The target is 7,8-dihydroneopterin aldolase, a folate biosynthesis enzyme, from a Verrucomicrobiales bacterium. The site addressed here is one face of a helix together with nearby strand and loop residues, and the binder is an 87-residue helical minibinder. All structures and outcomes below are computed predictions, and none has been verified by measurement.

Target sequence: MEPAYKYIMMNDRIVIREMEIQCSIGVPEEERAEPQALRVTIEMDVDTAPSAKTDSIEQTVDYFLVYQRVHALSAARPRKLIETLAEEISQMVLGEFQVKTVSVQIDKFILPNTRAVSVEIQRRQN

Starting binder sequence: GGGRTSAMDDELIREFMTAAMENFKDALSPELQRLIEEFLANPEVRISAEDVRRLIRLVEEAIENAKNKTFFEVFLEALEQALRRMQ

Computed backbone of the complex, before any changes:
Amino acid sequence: MEPAYKYIMMNDRIVIREMEIQCSIGVPEEERAEPQALRVTIEMDVDTAPSAKTDSIEQTVDYFLVYQRVHALSAARPRKLIETLAEEISQMVLGEFQVKTVSVQIDKFILPNTRAVSVEIQRRQN
Amino acid sequence: GGGRTSAMDDELIREFMTAAMENFKDALSPELQRLIEEFLANPEVRISAEDVRRLIRLVEEAIENAKNKTFFEVFLEALEQALRRMQ
């Protein structure tokens, strides 16, 4: 008889993968003088079974609105650290989209001969 | 009925307005800049459909002048979406 743990359910996710945004960001003032391109990946834990049954946006996360809010939020003010932006994005998603768990990755393209410097965070509702 | 932005659309549009003034001012015509300044000075006033149409035309012009068009293209999407919801 197989143990029940072999059938552990994995959480469904909606993922916005590698969206390009513009943000005034960096510790040196000259780096913040103009917006620079960053790449953002957002993973949102969402049970997709209800919306798949009803074919209804109202039972899932409106990822198009998330995308628009991330662009506006990212461009709205300067920041020094990419982890600050990651925190702000995570808090916006948790607070406005009824997502219980969100993961945010931000890639910055500042180092020579380096694909990216990244921050990766995960945040949960209580 | 229509005529004014929803609370959600208003908030999104105003975030784009703030960002445009902070980081993309060089692409804004004087008319667009003045219009944005008026709306940001009056946060209690919802944006009318007529003003959304005016913003659309002015943001399209900003796209032609912008070094980085992506910001203004997403702003335009938000305005067009808001307008469709008012109709």

The target helix presents Phe64, Leu65, Tyr67, Gln68, Arg69, His71, Ala72, Ala75 and Ala76, with Gln22 and Pro35 near its far end. The binder lays its first and fourth helices against this surface. Each trial makes one substitution in the current lead, which is initially the starting design.

In trial 1, the binder takes on p.Leu12Gln, and its engagement with the target is predicted to be impaired. Leu12, in the binder's first helix, rests against target Gln68 and Arg69, whereas the glutamine variant has no reliable binding mode. Both target residues have polar tips on hydrocarbon stems, and an amide probably covers those stems less well than leucine does.

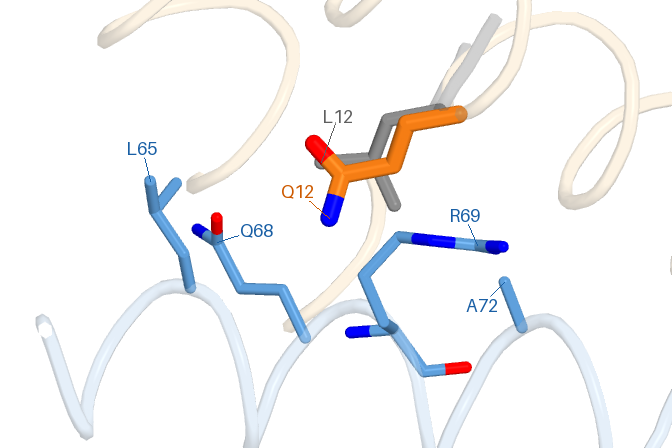
Close-up of p.Leu12Gln with target Leu65, Gln68, Arg69 and Ala72, showing the old side chain in gray, the new one in orange and target residues in blue. In every panel, a dashed line is a polar contact in that particular model; the text follows the consensus of the predictions, so the two can differ.

Trial 2 introduces p.Glu77Trp, and the binder is now expected to bind much less readily. Glu77, in its fourth helix, only grazes target Phe64, Tyr67 and Gln68. Tryptophan could in principle pair with the aromatic rings, but no credible complex emerges. The indole may be too bulky for this margin of the interface.

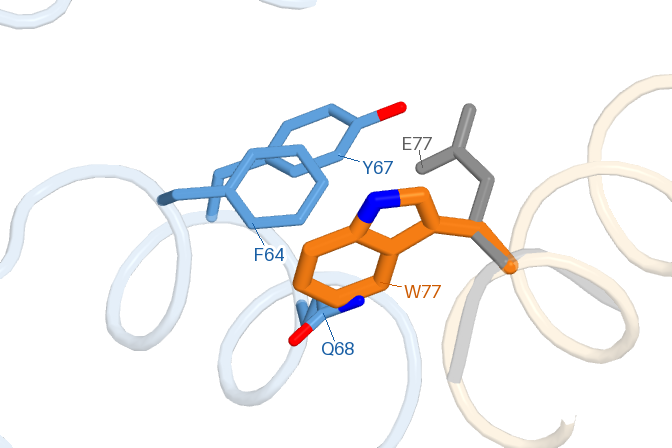
The p.Glu77Trp variant laid onto the earlier pose, beside target Phe64, Tyr67 and Gln68.

Computationally, the binder carrying p.Leu12Glu in trial 3 compares very unfavorably with the current lead. Leucine's packing against target Gln68 and Arg69 gives way to an uncertain placement of the binder. The nearby arginine might seem to invite an acid, but any attraction apparently fails to repay the loss of nonpolar contact and the cost of shielding a carboxylate from water.

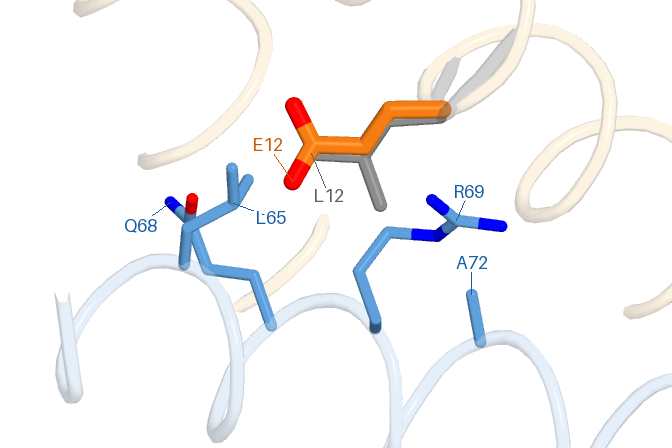
Target Leu65, Gln68, Arg69 and Ala72 with p.Leu12Glu, superimposed on the earlier pose.

The p.Ala19Trp variant of trial 4 is predicted to associate far less readily than the current lead. Binder Ala19, in the first helix, sits against target Ala75 and Ala76. Such small side chains let two helices approach closely, and a tryptophan would probably force them apart. No dependable arrangement is found for the variant.

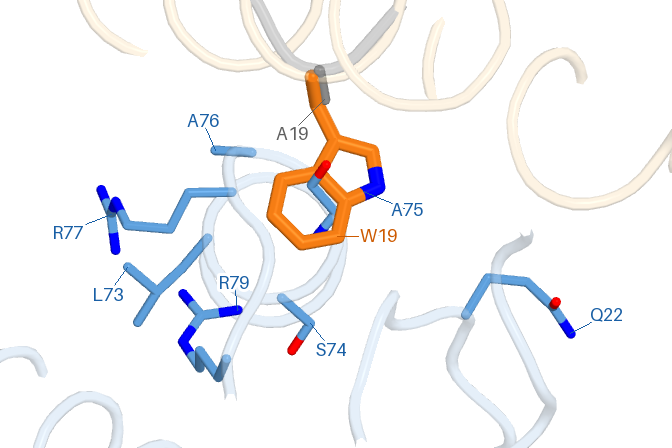
The p.Ala19Trp variant overlaid on the earlier pose, with target residues including Gln22, Ala75, Ala76 and Arg77.

With p.Ala19Glu in trial 5, the modelled complex seems much more loosely bound. The methyl group that meets target Ala75 and Ala76 becomes a longer, charged side chain, and the binder no longer docks convincingly. Glutamate is smaller than tryptophan, but the target alanines probably offer it neither room nor a partner for its charge.

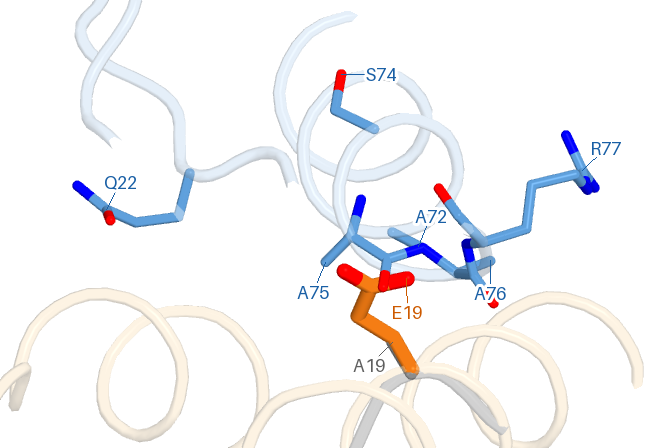
Target Ala72, Ala75, Ala76 and Arg77 around p.Ala19Glu, placed in the earlier pose.

If the binder takes on p.Asn23Arg, as in trial 6, its predicted engagement is severely impaired. Asn23, further along the first helix, touches target Pro35 and forms a hydrogen bond to the backbone of target Ala75. With arginine, the binder's position becomes uncertain. Arginine can also donate hydrogen bonds, but its length and charge may be hard to accommodate here.

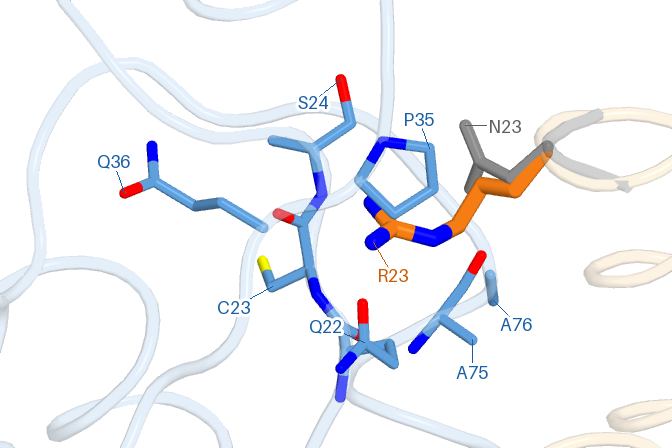
The p.Asn23Arg variant laid onto the earlier pose, near target Gln22, Ser24, Pro35 and Ala75.

Trial 7 introduces p.Leu12Phe, and the binder is now computed to bind much less readily. Phenylalanine keeps the position nonpolar, yet the contact with target Gln68 and Arg69 is not recovered in any trustworthy pose. Hydrophobicity alone thus appears insufficient, and a flat, rigid ring may not fit the space that branched leucine occupies.

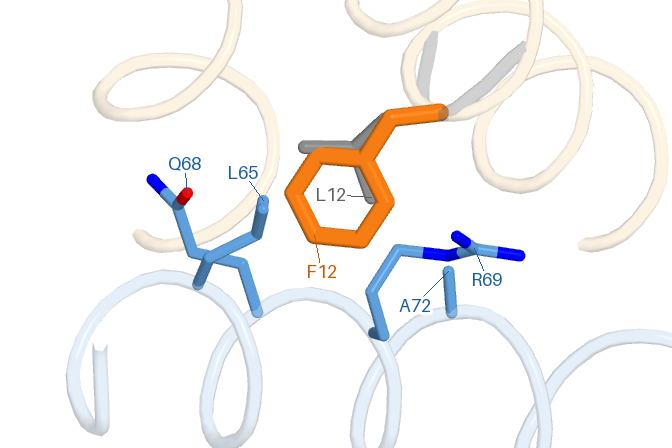
The p.Leu12Phe variant superimposed on the earlier pose, with target Leu65, Gln68, Arg69 and Ala72.

In trial 8, the binder carrying p.Ala78Leu compares unfavorably with the current lead in the calculation. Ala78, in the binder's fourth helix, makes only slight contact with target Gln68. A larger nonpolar group could extend that contact, but the variant lacks a well-defined binding mode, which suggests that there is little spare room.

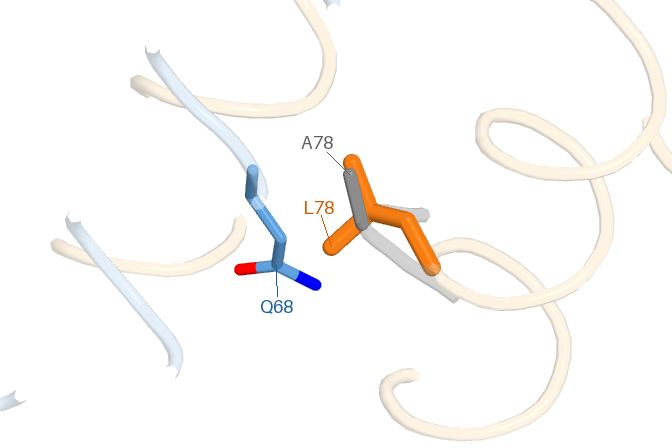
Close-up of p.Ala78Leu beside target Gln68.

The p.Ala78Gln variant of trial 9 is expected to associate far less readily than the current lead. Glutamine offers a possible hydrogen bond to target Gln68, which the alanine merely brushes, but no reliable complex results. Since a polar and a nonpolar replacement both fare poorly, added size is the likeliest shared cause.

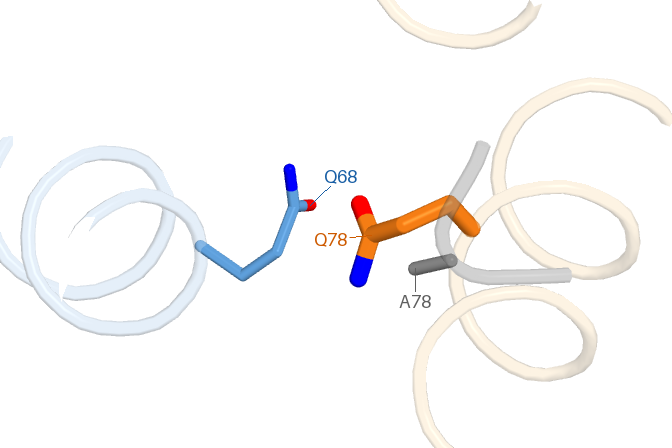
Close-up of p.Ala78Gln with target Gln68.

With p.Val74Ile in trial 10, the modelled complex seems more tightly bound. Like valine, the isoleucine in the binder's fourth helix lies against target Tyr67, Gln68 and His71, and its extra carbon may fill the space among them more fully. Elsewhere, binder Thr18 gains contact with target Ala76, while binder Phe16 loses target His71 and binder Phe24 loses target Pro35. The benefit may therefore include a small adjustment of the whole interface. This variant becomes the current lead.

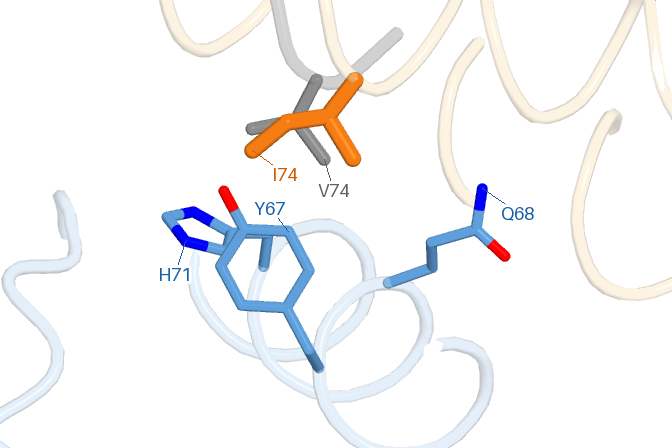
Close-up of p.Val74Ile against target Tyr67, Gln68 and His71.

If this lead takes on p.Ala19Ser, as in trial 11, its engagement is predicted to be greatly impaired. Serine adds only a hydroxyl to the side chain facing target Ala75 and Ala76, yet the binder has no dependable placement. Together with the tryptophan and glutamate results, this suggests that the position must be both small and nonpolar. Serine's weaker helix preference may also contribute.

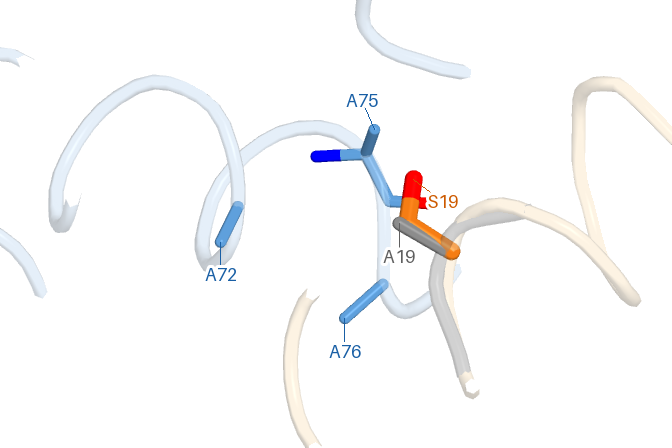
The p.Ala19Ser variant overlaid on the earlier pose, facing target Ala72, Ala75 and Ala76.

Trial 12 introduces p.Leu12Lys, and the binder is now expected to bind much less readily. Leucine's fit against target Gln68 and Arg69 is lost without a credible alternative. Lysine has a hydrocarbon stem, but it is unbranched and brings a positive charge toward the arginine. As glutamate also fares badly, repulsion is unlikely to be the whole explanation.

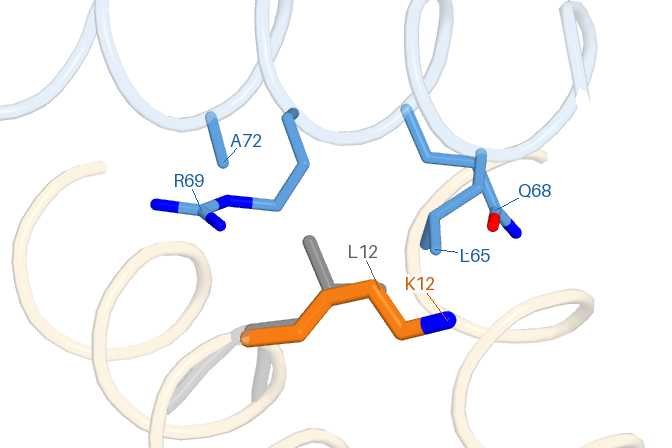
Target Leu65, Gln68, Arg69 and Ala72 with p.Leu12Lys, placed in the earlier pose.

Computationally, the binder carrying p.Asn23Phe in trial 13 compares very unfavorably with the current lead. The substitution removes the amide that bonds to the backbone of target Ala75 and lies beside target Pro35. Aromatic rings often stack well on proline, but no convincing pose is obtained. Like arginine, phenylalanine may simply be too large.

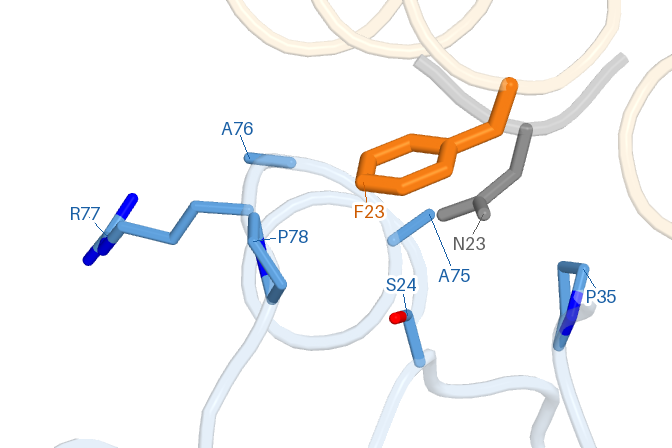
Close-up of p.Asn23Phe among target Ser24, Pro35, Ala75, Ala76, Arg77 and Pro78.

The p.Phe16Pro variant of trial 14 is predicted to associate far less readily than the current lead. In that lead, binder Phe16 covers target Gln68 and Ala72, whereas the variant cannot be placed with assurance. Proline both removes the aromatic surface and interrupts backbone hydrogen bonding within the first helix, and the trial cannot separate these effects.

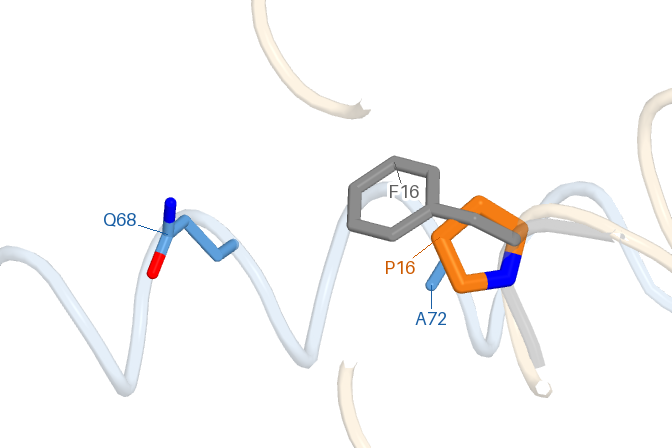
The p.Phe16Pro variant laid onto the earlier pose, opposite target Gln68 and Ala72.

With p.Leu12Gln in trial 15, now on the Ile74 background, the modelled complex seems much more loosely bound. As in trial 1, replacing the leucine that meets target Gln68 and Arg69 leaves no reliable binding mode. The gain at binder position 74 evidently does not compensate for a polar side chain here.

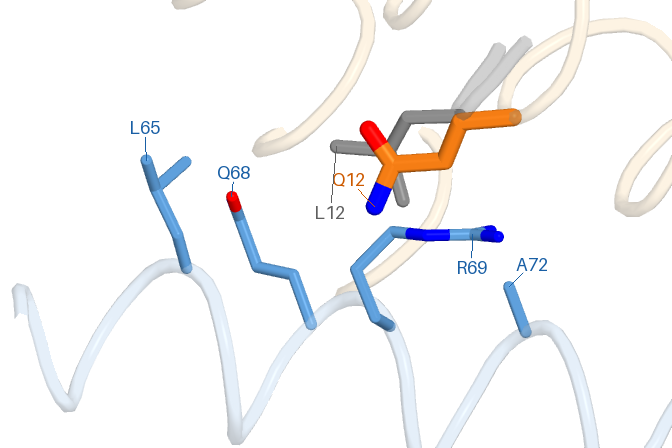
Close-up of p.Leu12Gln near target Leu65, Gln68, Arg69 and Ala72.

If the binder takes on p.Glu11Asp, as in trial 16, its predicted engagement is enhanced. Glu11, in the first helix, forms a salt bridge with target Arg69 but also lies close to the like charge of target Glu96. The shorter aspartate makes no persistent contact with the target. Relief of the repulsion may outweigh the lost salt bridge, since ion pairs exposed to water often contribute little. The new current lead carries Asp11 and Ile74.

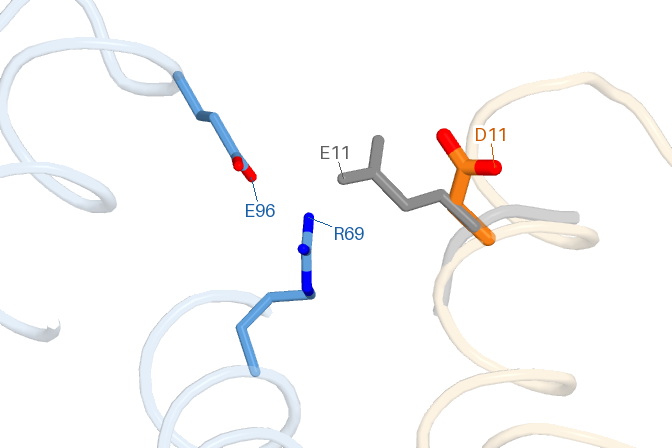
Close-up of p.Glu11Asp with target Arg69 and Glu96.

Trial 17 introduces p.Ala78His, and the binder is now computed to bind much less readily. An imidazole replaces the methyl group that lightly touches target Gln68, and the docking becomes uncertain. This agrees with the leucine and glutamine results and strengthens the inference that the position has little room for larger side chains.

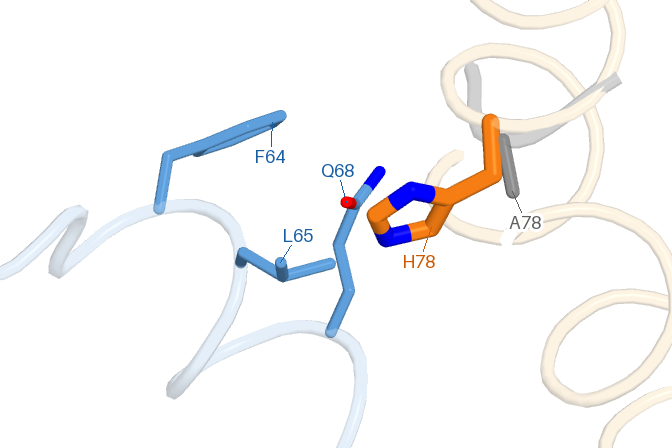
The p.Ala78His variant superimposed on the earlier pose, beside target Phe64, Leu65 and Gln68.

In trial 18, the binder carrying the reversion p.Ile74Val compares unfavorably with the current lead in the calculation. Valine still meets target Tyr67, Gln68 and His71. Binder Asn68 gains contact with target Gln22, and binder Phe71 with target Ala75, but binder Thr18 loses target Ala76. Isoleucine is thus preferred with either acid at binder position 11, both times alongside the Thr18 contact, and it is retained.

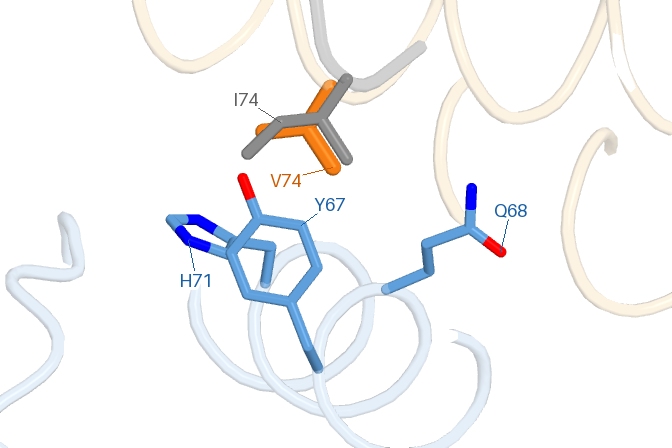
Close-up of p.Ile74Val against target Tyr67, Gln68 and His71.

The p.Asn23Leu variant of trial 19 is predicted to associate more readily than the current lead. Leucine gives up the hydrogen bond to the backbone of target Ala75, but it packs against that residue, keeps Pro35, and reaches target Gln22, Cys23 and Ser24. This broader packing probably outweighs the lost bond. Leucine is close to asparagine in size and branching, which may explain why it fits where arginine and phenylalanine apparently do not. The substitution is carried forward.

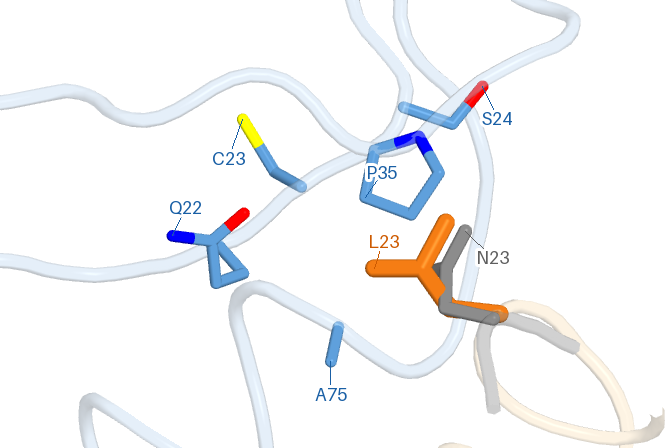
Close-up of p.Asn23Leu among target Gln22, Cys23, Ser24, Pro35 and Ala75.

The best design overall is p.Glu11Asp + p.Asn23Leu + p.Val74Ile. It is predicted to bind far better than the starting design, and its modelled interface is well defined.

Final binder sequence: GGGRTSAMDDDLIREFMTAAMELFKDALSPELQRLIEEFLANPEVRISAEDVRRLIRLVEEAIENAKNKTFFEIFLEALEQALRRMQ

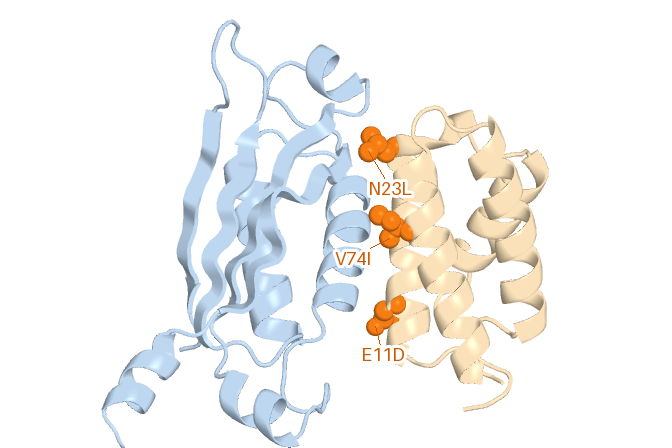
The whole final complex, with the target in pale blue, the binder in pale orange and the side chains that differ from the start as orange spheres.

For this target, the predictions favor closely fitted aliphatic side chains on the binder's first and fourth helices. These are leucine at position 12 against target Gln68 and Arg69, alanine at 19 against target Ala75 and Ala76, leucine at 23 between target Ala75, Pro35 and Gln22 to Ser24, and isoleucine at 74 against target Tyr67, Gln68 and His71. They also favor keeping alanine at binder position 78 and shortening the acid at 11, which otherwise approaches target Glu96.

Other contacts support this core in the final model, although their side-chain preferences are largely untested. Binder Phe16 meets target Ala72, binder Phe24 meets target Gln22 and Pro35, and binder Phe71 meets target Ala75. Binder Glu15, Thr18 and Glu22 line the target from Ala72 to Pro78. Binder Glu77 and Gln81 rest on target Phe64, with Gln81 also forming a hydrogen bond to target Gln68.

The predictions disfavor polar, charged or aromatic replacements at binder positions 12 and 19, arginine or phenylalanine at 23, proline at 16, tryptophan at 77 and larger residues at 78. Overall, they favor small refinements of shape over added bulk or charge, even at the expense of a salt bridge or a hydrogen bond.